Student: The target is a DUF937 domain-containing protein from Komagataeibacter, possibly just one domain.

Target sequence: MSGIFDNVMGKLGELADATGLSQQVHGYLARFLTPDTINTLLAQAEQAGLGDKVRSWIGDGHNLPITPDELRTLLDNQQVQAMIDRTGLPAATILPVLAHLLPEAVNAQTPQGSVPPKTA

Starting binder: SKKKLKKLEKRLEKLLERVDEDYDDDDEDEDLIDQLADIAKQIVREADREYGRERARRSKRRVLSKVAVAFEKLIIRYERRRNQ

The two are predicted to dock like this:
């Protein structure tokens, strides 16, 4: 059922590694993901019906996967355009790589299971 | 060699034309994905061997962009068939 999707994601990952795109996307994510931007992504996810996925990346459980189509609905035009400008590549190229990397990147930036830390 | 690179790029363009020929067949889609990936990897390797650093980088990014667009087309068509 998802074989074609898995095949595509695997092949794009290999090409992203071979072309240097994965390293570039990692660098972008390390600078992009702040408490404010993660909260913005969560709010966008709630409006897109993807809140469970983004909350899973923040929470203590397993990270639910996101597809490139879902990611396109999650990200606003300015966010997508920034990655296009940064990499020089169209969204069709960047989004599959980002879909693979974003859940773990958000999880790594939320080690306490929250964004921002809740103040008591 | 540059001759090998030109041959690979010609094969890529033929495969891209086949992607645009809308087939209603999952096995054909899987075959196209595998061939596109294989050709793209070969082009990446040959560009690194034959071009200077900046031209190789641009060539590799161009190939990646073309293949990613083709992959997206195939995924959309696959999902359309599944939802019928």
């Amino acid at each position: 059922m998802s074989g074609i999707f898995d095949n595509v994601m695997g092949k794009l990952g290999e090409l992203a590694d071979a072309t240097g795109l994965s390293q570039q996307v990692h660098g972008y994510l390390a600078r992009f993901l702040t408490p404010d931007t993660i909260n913005t992504l969560l709010a966008q996810a709630e409006q897109a019906g993807l809140g469970d996925k983004v909350r899973s990346w923040i929470g203590d459980g397993h990270n639910l996967p996101i597809t490139p189509d879902e990611l396109r609905t999650l990200l606003d035009n300015q966010q997508v355009q920034a990655m296009i400008d940064r990499t020089g590549l169209p969204a069709a190229t960047i989004l599959p790589v980002l879909a693979h990397l974003l859940p773990e990147a958000v999880n790594a930036q939320t080690p306490q299971g929250s964004v921002p830390p809740k103040t008591a | 060699s540059k001759k090998k690179l030109k041959k690979l790029e010609k094969r890529l363009e033929k495969l891209l034309e086949r992607v645009d020929e809308d087939y209603d067949d999952d096995d054909e889609d899987e075959d196209l994905i595998d061939q596109l990936a294989d050709i793209a990897k070969q082009i990446v390797r040959e560009a690194d061997r034959e071009y200077g650093r900046e031209r190789a980088r641009r060539s590799k990014r161009r190939v990646l962009s073309k293949v990613a667009v083709a992959f997206e087309k195939l995924i959309i068509r696959y999902e359309r068939r599944r939802n019928q």

Where is the site?

Tutor: It is mostly helical, spanning target Ile4 to Gln24 and a patch around Thr93, and faces the binder's second and third helices. All structures and binding effects here, however plausible, are computed rather than measured.

Student: What do the binder edits Lys41Glu and Leu64Ile do?

Tutor: Predicted affinity is about the same, so the starting design stays the current lead. Position 41 escapes repulsion from target Lys11 but loses its salt bridge to Glu14. Ile64 gains target Leu12 and Ala16 while leaving Thr93. These trades may cancel.

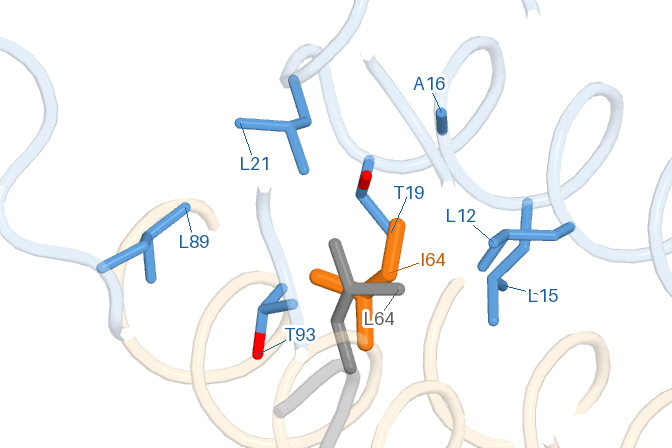
Leu64Ile near target Leu12, Ala16 and Thr93, with the old side chain gray, the new orange and target residues blue. Throughout, dashed lines are the polar contacts of just the one model drawn; some don't hold up in repeat predictions, and the text doesn't count them.

Student: And Glu72Leu with Ile76Arg, in the third helix?

Tutor: This variant is predicted to bind more tightly and becomes the current lead. Position 72 trades target Ala92 for a nonpolar contact with Pro68. Arg76 forms a salt bridge with target Asp69, where isoleucine had no steady partner. Either could help.

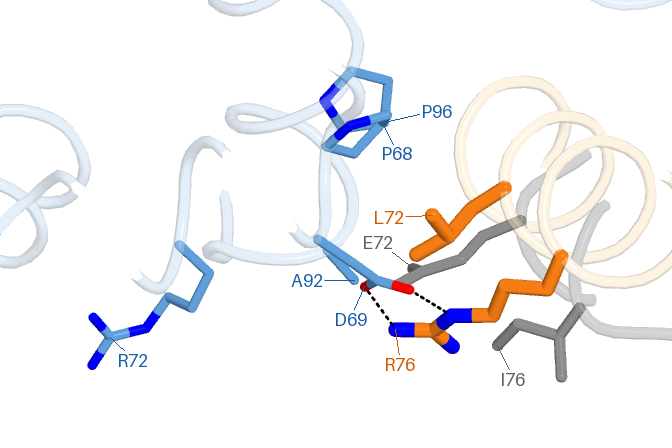
Glu72Leu and Ile76Arg with target Pro68, Asp69 and Ala92.

Student: What about Lys41Leu and Arg61Tyr?

Tutor: The modelled interaction gets stronger, and both carry forward. Leu41 exchanges the salt bridge to target Glu14 for contact with Leu15. Tyr61 loses a backbone hydrogen bond to target Thr87, keeps Gln24 and Leu89, and adds Thr19 and Leu21. Covering more nonpolar surface probably pays.

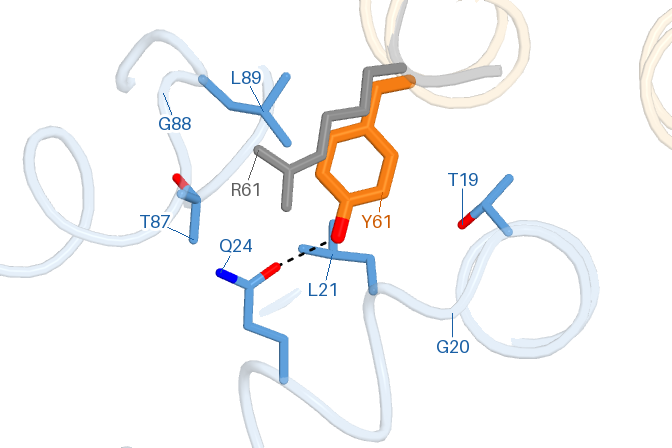
Arg61Tyr among target Thr19, Leu21, Gln24 and Leu89.

Student: Ser65Leu with Ala68Leu?

Tutor: The variant is predicted to bind far more weakly, with no reliable placement. Both small residues sit against target Thr93 in the current lead, and Ser65 hydrogen-bonds to it. Leucines cannot supply that bond and may be too bulky.

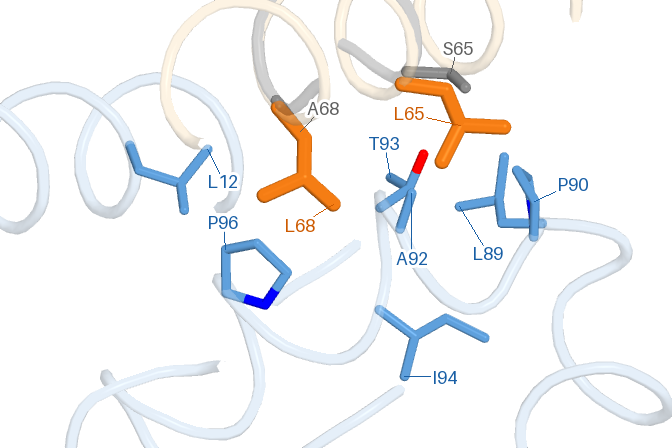
Ser65Leu and Ala68Leu near target Thr93, overlaid on the earlier pose.

Student: How do Asp34Gln and Lys60Leu fare?

Tutor: Predicted affinity is lower. Asp34, in the second helix, hydrogen-bonds to target Asn7 and pairs with Lys11's positive charge; neutral glutamine manages only a hydrogen bond to Lys11. Position 60 touches target Thr19 either way, so I suspect the lost aspartate.

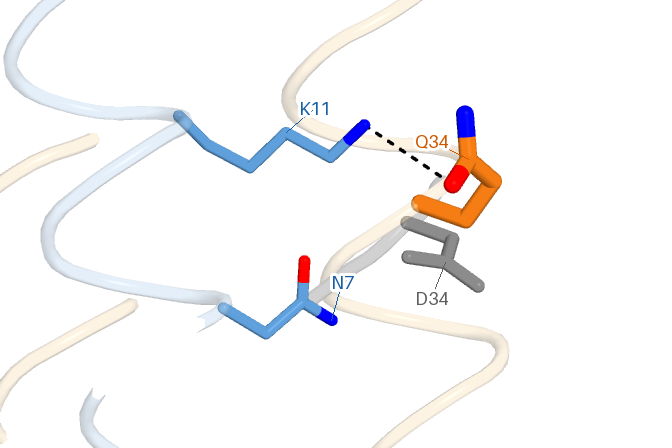
Asp34Gln beside target Asn7 and Lys11.

Student: And Asp34Leu with Arg76Met?

Tutor: These are predicted to weaken binding greatly. Leu34 only grazes target Asn7 and Lys11, and Met76 finds no lasting partner in place of Asp69. Nonpolar side chains seem poor substitutes for these salt bridges.

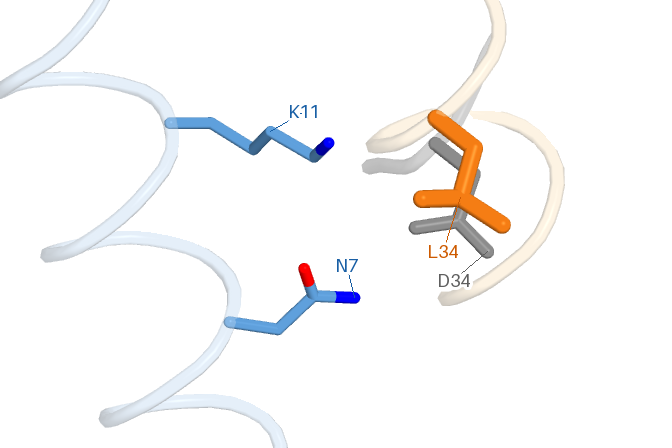
Asp34Leu beside target Asn7 and Lys11.

Student: What happens with Ala40Glu, Tyr61Phe and Phe71Tyr?

Tutor: The modelled interaction gets much weaker, and the pose is uncertain. Glu40 would put a charge where alanine meets target Leu15, Phe61 lacks the hydroxyl for bonding to Gln24, and Tyr71 adds one near Val8, Lys11 and Leu12. Their effects cannot be separated.

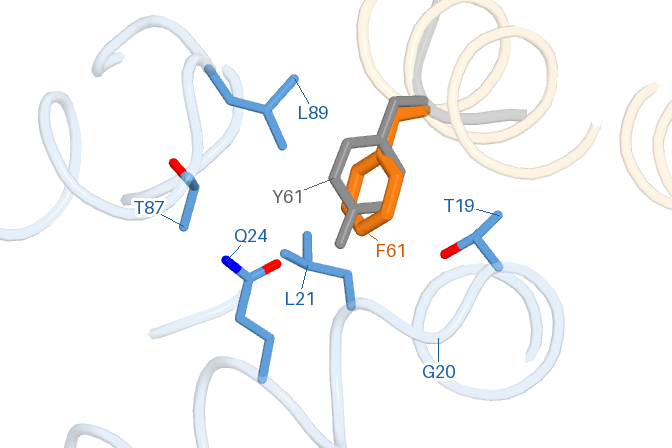
Tyr61Phe near target Leu21 and Gln24, overlaid on the earlier pose.

Student: Ala68Gln and Arg76His?

Tutor: This pair is predicted to bind more weakly. Gln68 keeps target Thr93, reaches Leu12 and hydrogen-bonds to the Ala92 backbone. But His76 loses the bridge to target Asp69, and binder Leu72 leaves Pro68, which may outweigh those gains.

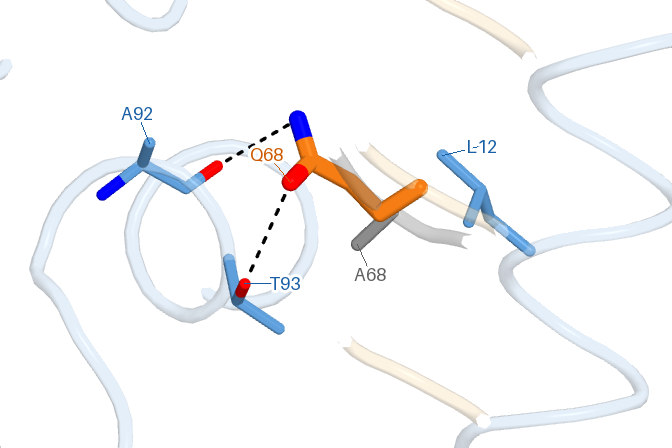
Ala68Gln with target Leu12, Ala92 and Thr93.

Student: What about Glu30Arg, Tyr61Glu and Phe71Gln?

Tutor: Predicted affinity is far lower. Position 30 hardly engages the target either way. Glu61 retains only target Leu89, and Gln71 only Val8. Replacing the rings with polar chains probably leaves Leu12 and Leu21 poorly covered.

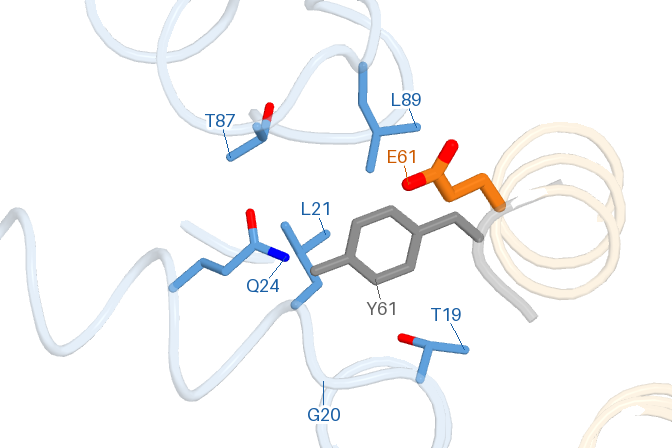
Tyr61Glu near target Thr19, Leu21, Gln24 and Leu89.

Student: And Tyr61His with Phe71Glu?

Tutor: The modelled interaction gets weaker. Again, only target Leu89 and Val8 remain as their partners. Histidine's smaller ring does not reproduce tyrosine's reach, and Glu71 forms no salt bridge with nearby target Lys11.

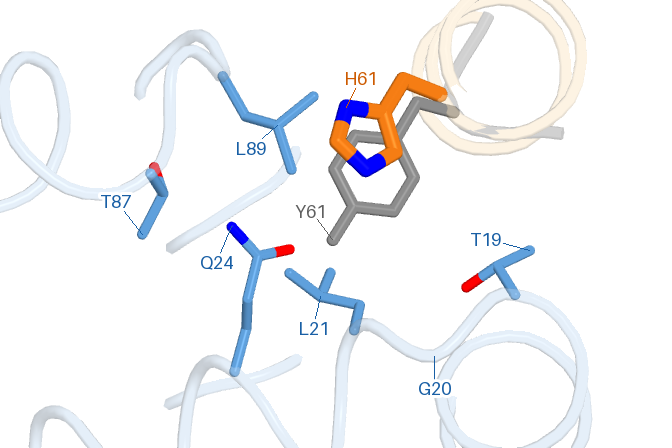
Tyr61His near target Thr19, Leu21, Gln24 and Leu89.

Student: How about Leu41Lys, Leu64Tyr and Arg76Ile?

Tutor: They are predicted to weaken binding sharply, leaving no trustworthy pose. The reversions replace the leucine against target Leu15 and the arginine paired with Asp69. Tyrosine may also crowd the space Leu64 fills between target Leu15, Thr19 and Leu21.

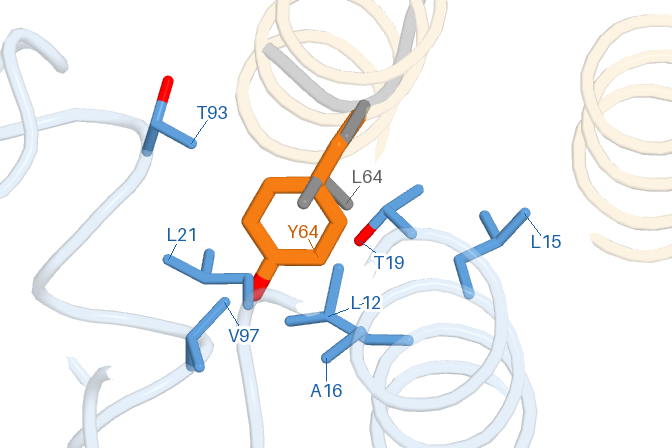
Leu64Tyr among target Leu15, Thr19 and Leu21, overlaid on the earlier pose.

Student: Glu30Asn, Phe71Tyr and Tyr78Ser?

Tutor: Predicted affinity is higher, making this the current lead. Asn30 rests against target Ile4 and hydrogen-bonds to Asn7, which glutamate only brushed in the previous lead. Ser78 keeps target Ile4 and adds a hydrogen bond to Ser2. Tyr71 retains phenylalanine's partners, so it can fit, despite appearing in an earlier weaker variant. The new hydrogen bonds may explain the gain.

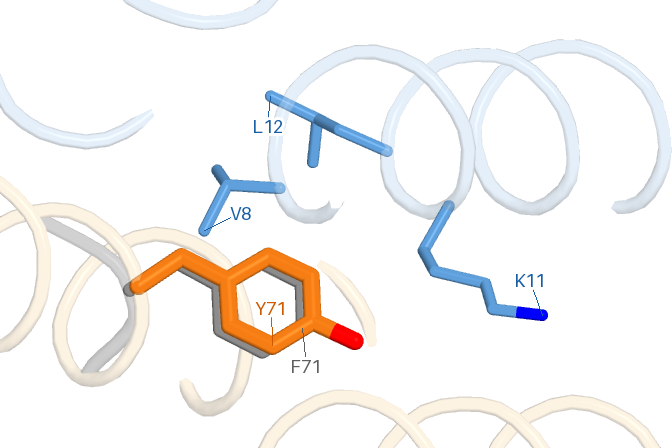
Phe71Tyr against target Val8, Lys11 and Leu12.

Student: What do Glu9Leu, Ile33Val and Val44Ala do?

Tutor: The variant is predicted to bind much more weakly. Val33 loses target Ile4, while Ala44 leaves Ala18 and just skims Thr19. Shortening these second-helix side chains probably loosens the fit. Position 9, in the first helix, has no steady target contact, so contacts cannot explain its part.

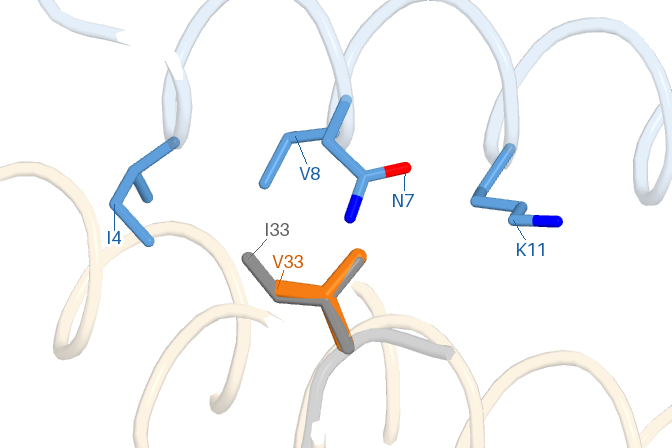
Ile33Val with target Ile4, Asn7, Val8 and Lys11.

Student: And Leu41Phe, Tyr71Leu and Arg76Gln?

Tutor: The modelled interaction gets weaker. Phe41 adds target Glu14 and Ala18 to Leu15, but Leu71 loses Lys11 and Gln76 loses Asp69. The wider contact at 41 apparently cannot compensate.

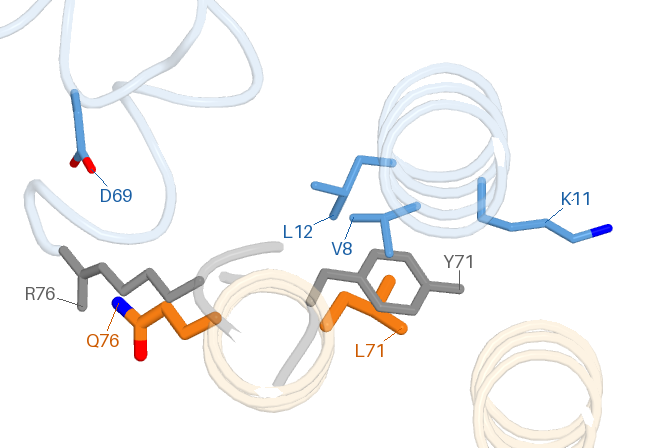
Tyr71Leu and Arg76Gln with target Val8, Lys11, Leu12 and Asp69.

Student: Ile33Gln, Arg57Glu and Leu64Tyr?

Tutor: Predicted affinity is much lower. Tyr64 leaves target Thr19 and spreads across residues including Leu12, Thr93 and Val97, while Glu57 loses a faint contact with Gln24. Gln33 drops target Asn7, and binder Asn30 and Asp34 lose their hydrogen bonds to it. The bulky ring or the polar glutamine may disturb the fit.

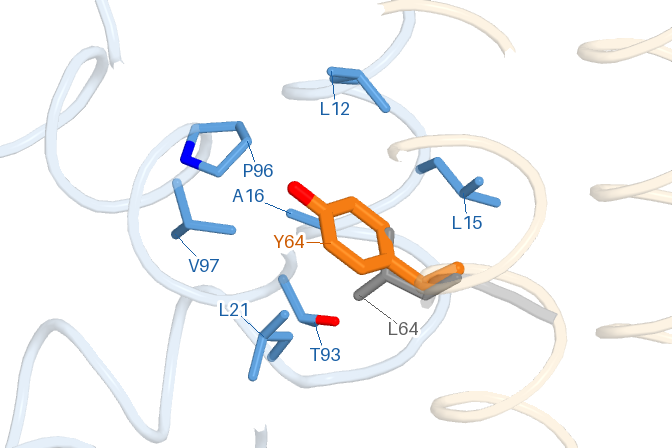
Leu64Tyr among target Leu12, Leu21, Thr93 and Val97.

Student: What about Lys60Val and Ser65Asn?

Tutor: They are predicted to weaken binding. Val60 still touches target Thr19. Asn65 keeps the hydrogen bond to target Thr93, though it now leans on Pro90. These small shifts do not clearly explain the loss.

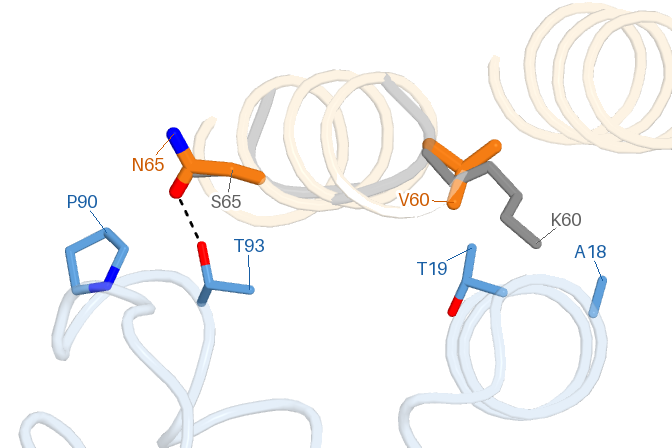
Lys60Val and Ser65Asn with target Thr19, Pro90 and Thr93.

Student: And Arg18Glu, Tyr71Phe and Ser78Arg?

Tutor: This variant is predicted to bind far more weakly. Arg78 keeps target Ile4 but loses the hydrogen bond to Ser2. Phe71 has tyrosine's partners, and first-helix position 18 has no steady ones. The lost bond may contribute, but contacts hardly explain so large a drop.

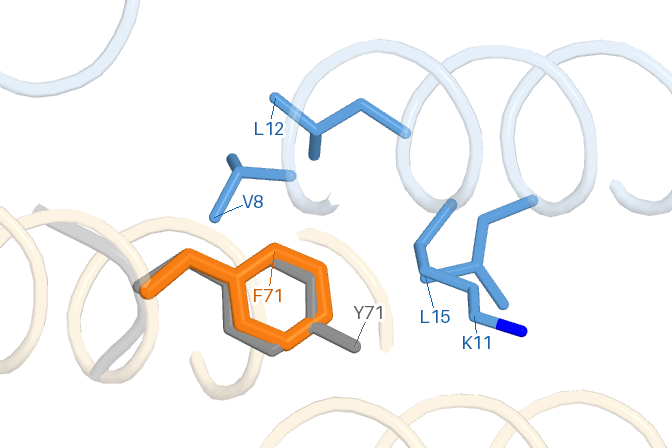
Tyr71Phe near target Val8, Lys11 and Leu12, with the old binder overlaid on the new pose.

Student: Which design is best overall?

Tutor: The one carrying Glu30Asn, Lys41Leu, Arg61Tyr, Phe71Tyr, Glu72Leu, Ile76Arg and Tyr78Ser. It is predicted to bind far more tightly than the start, with a confidently modelled interface.

Final binder: SKKKLKKLEKRLEKLLERVDEDYDDDDEDNDLIDQLADIALQIVREADREYGRERARRSKYRVLSKVAVAYLKLIRRSERRRNQ

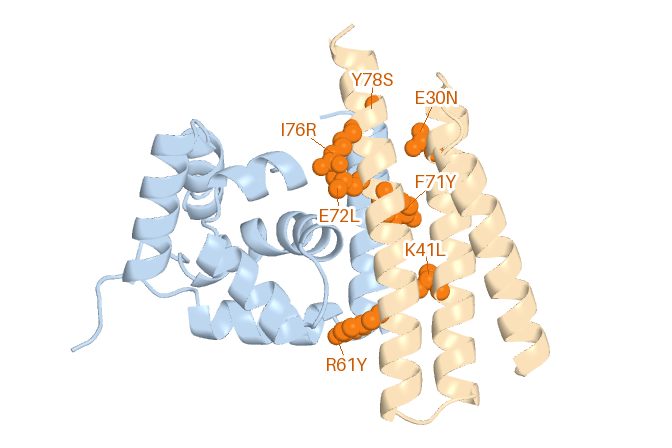
The final complex, with the target pale blue, the binder pale orange and changed side chains as orange spheres.

Student: What does this target want from a binder?

Tutor: Edits always came in groups, so individual preferences are inferences. The predictions favor a nonpolar center: binder Ile33, Leu41, Val44 and Leu64 along target Ile4 to Leu21, with Leu72 against Pro68. They favor aromatic rings at 61 and 71, with Tyr61 covering target Leu21 and bonding to Gln24, and Tyr71 spanning Val8, Lys11 and Leu12.

Around that center, they favor matched polar partners: binder Asn30 and Asp34 for target Asn7, Ser78 for Ser2, and Arg76 for Asp69. Small residues appear to suit 65 and 68, facing target Thr93.

The predictions argue against leucines at 65 and 68 together, tyrosine at 64, shortening 33 and 44 together, replacing the rings with small polar side chains, and removing the charges at 34 and 76.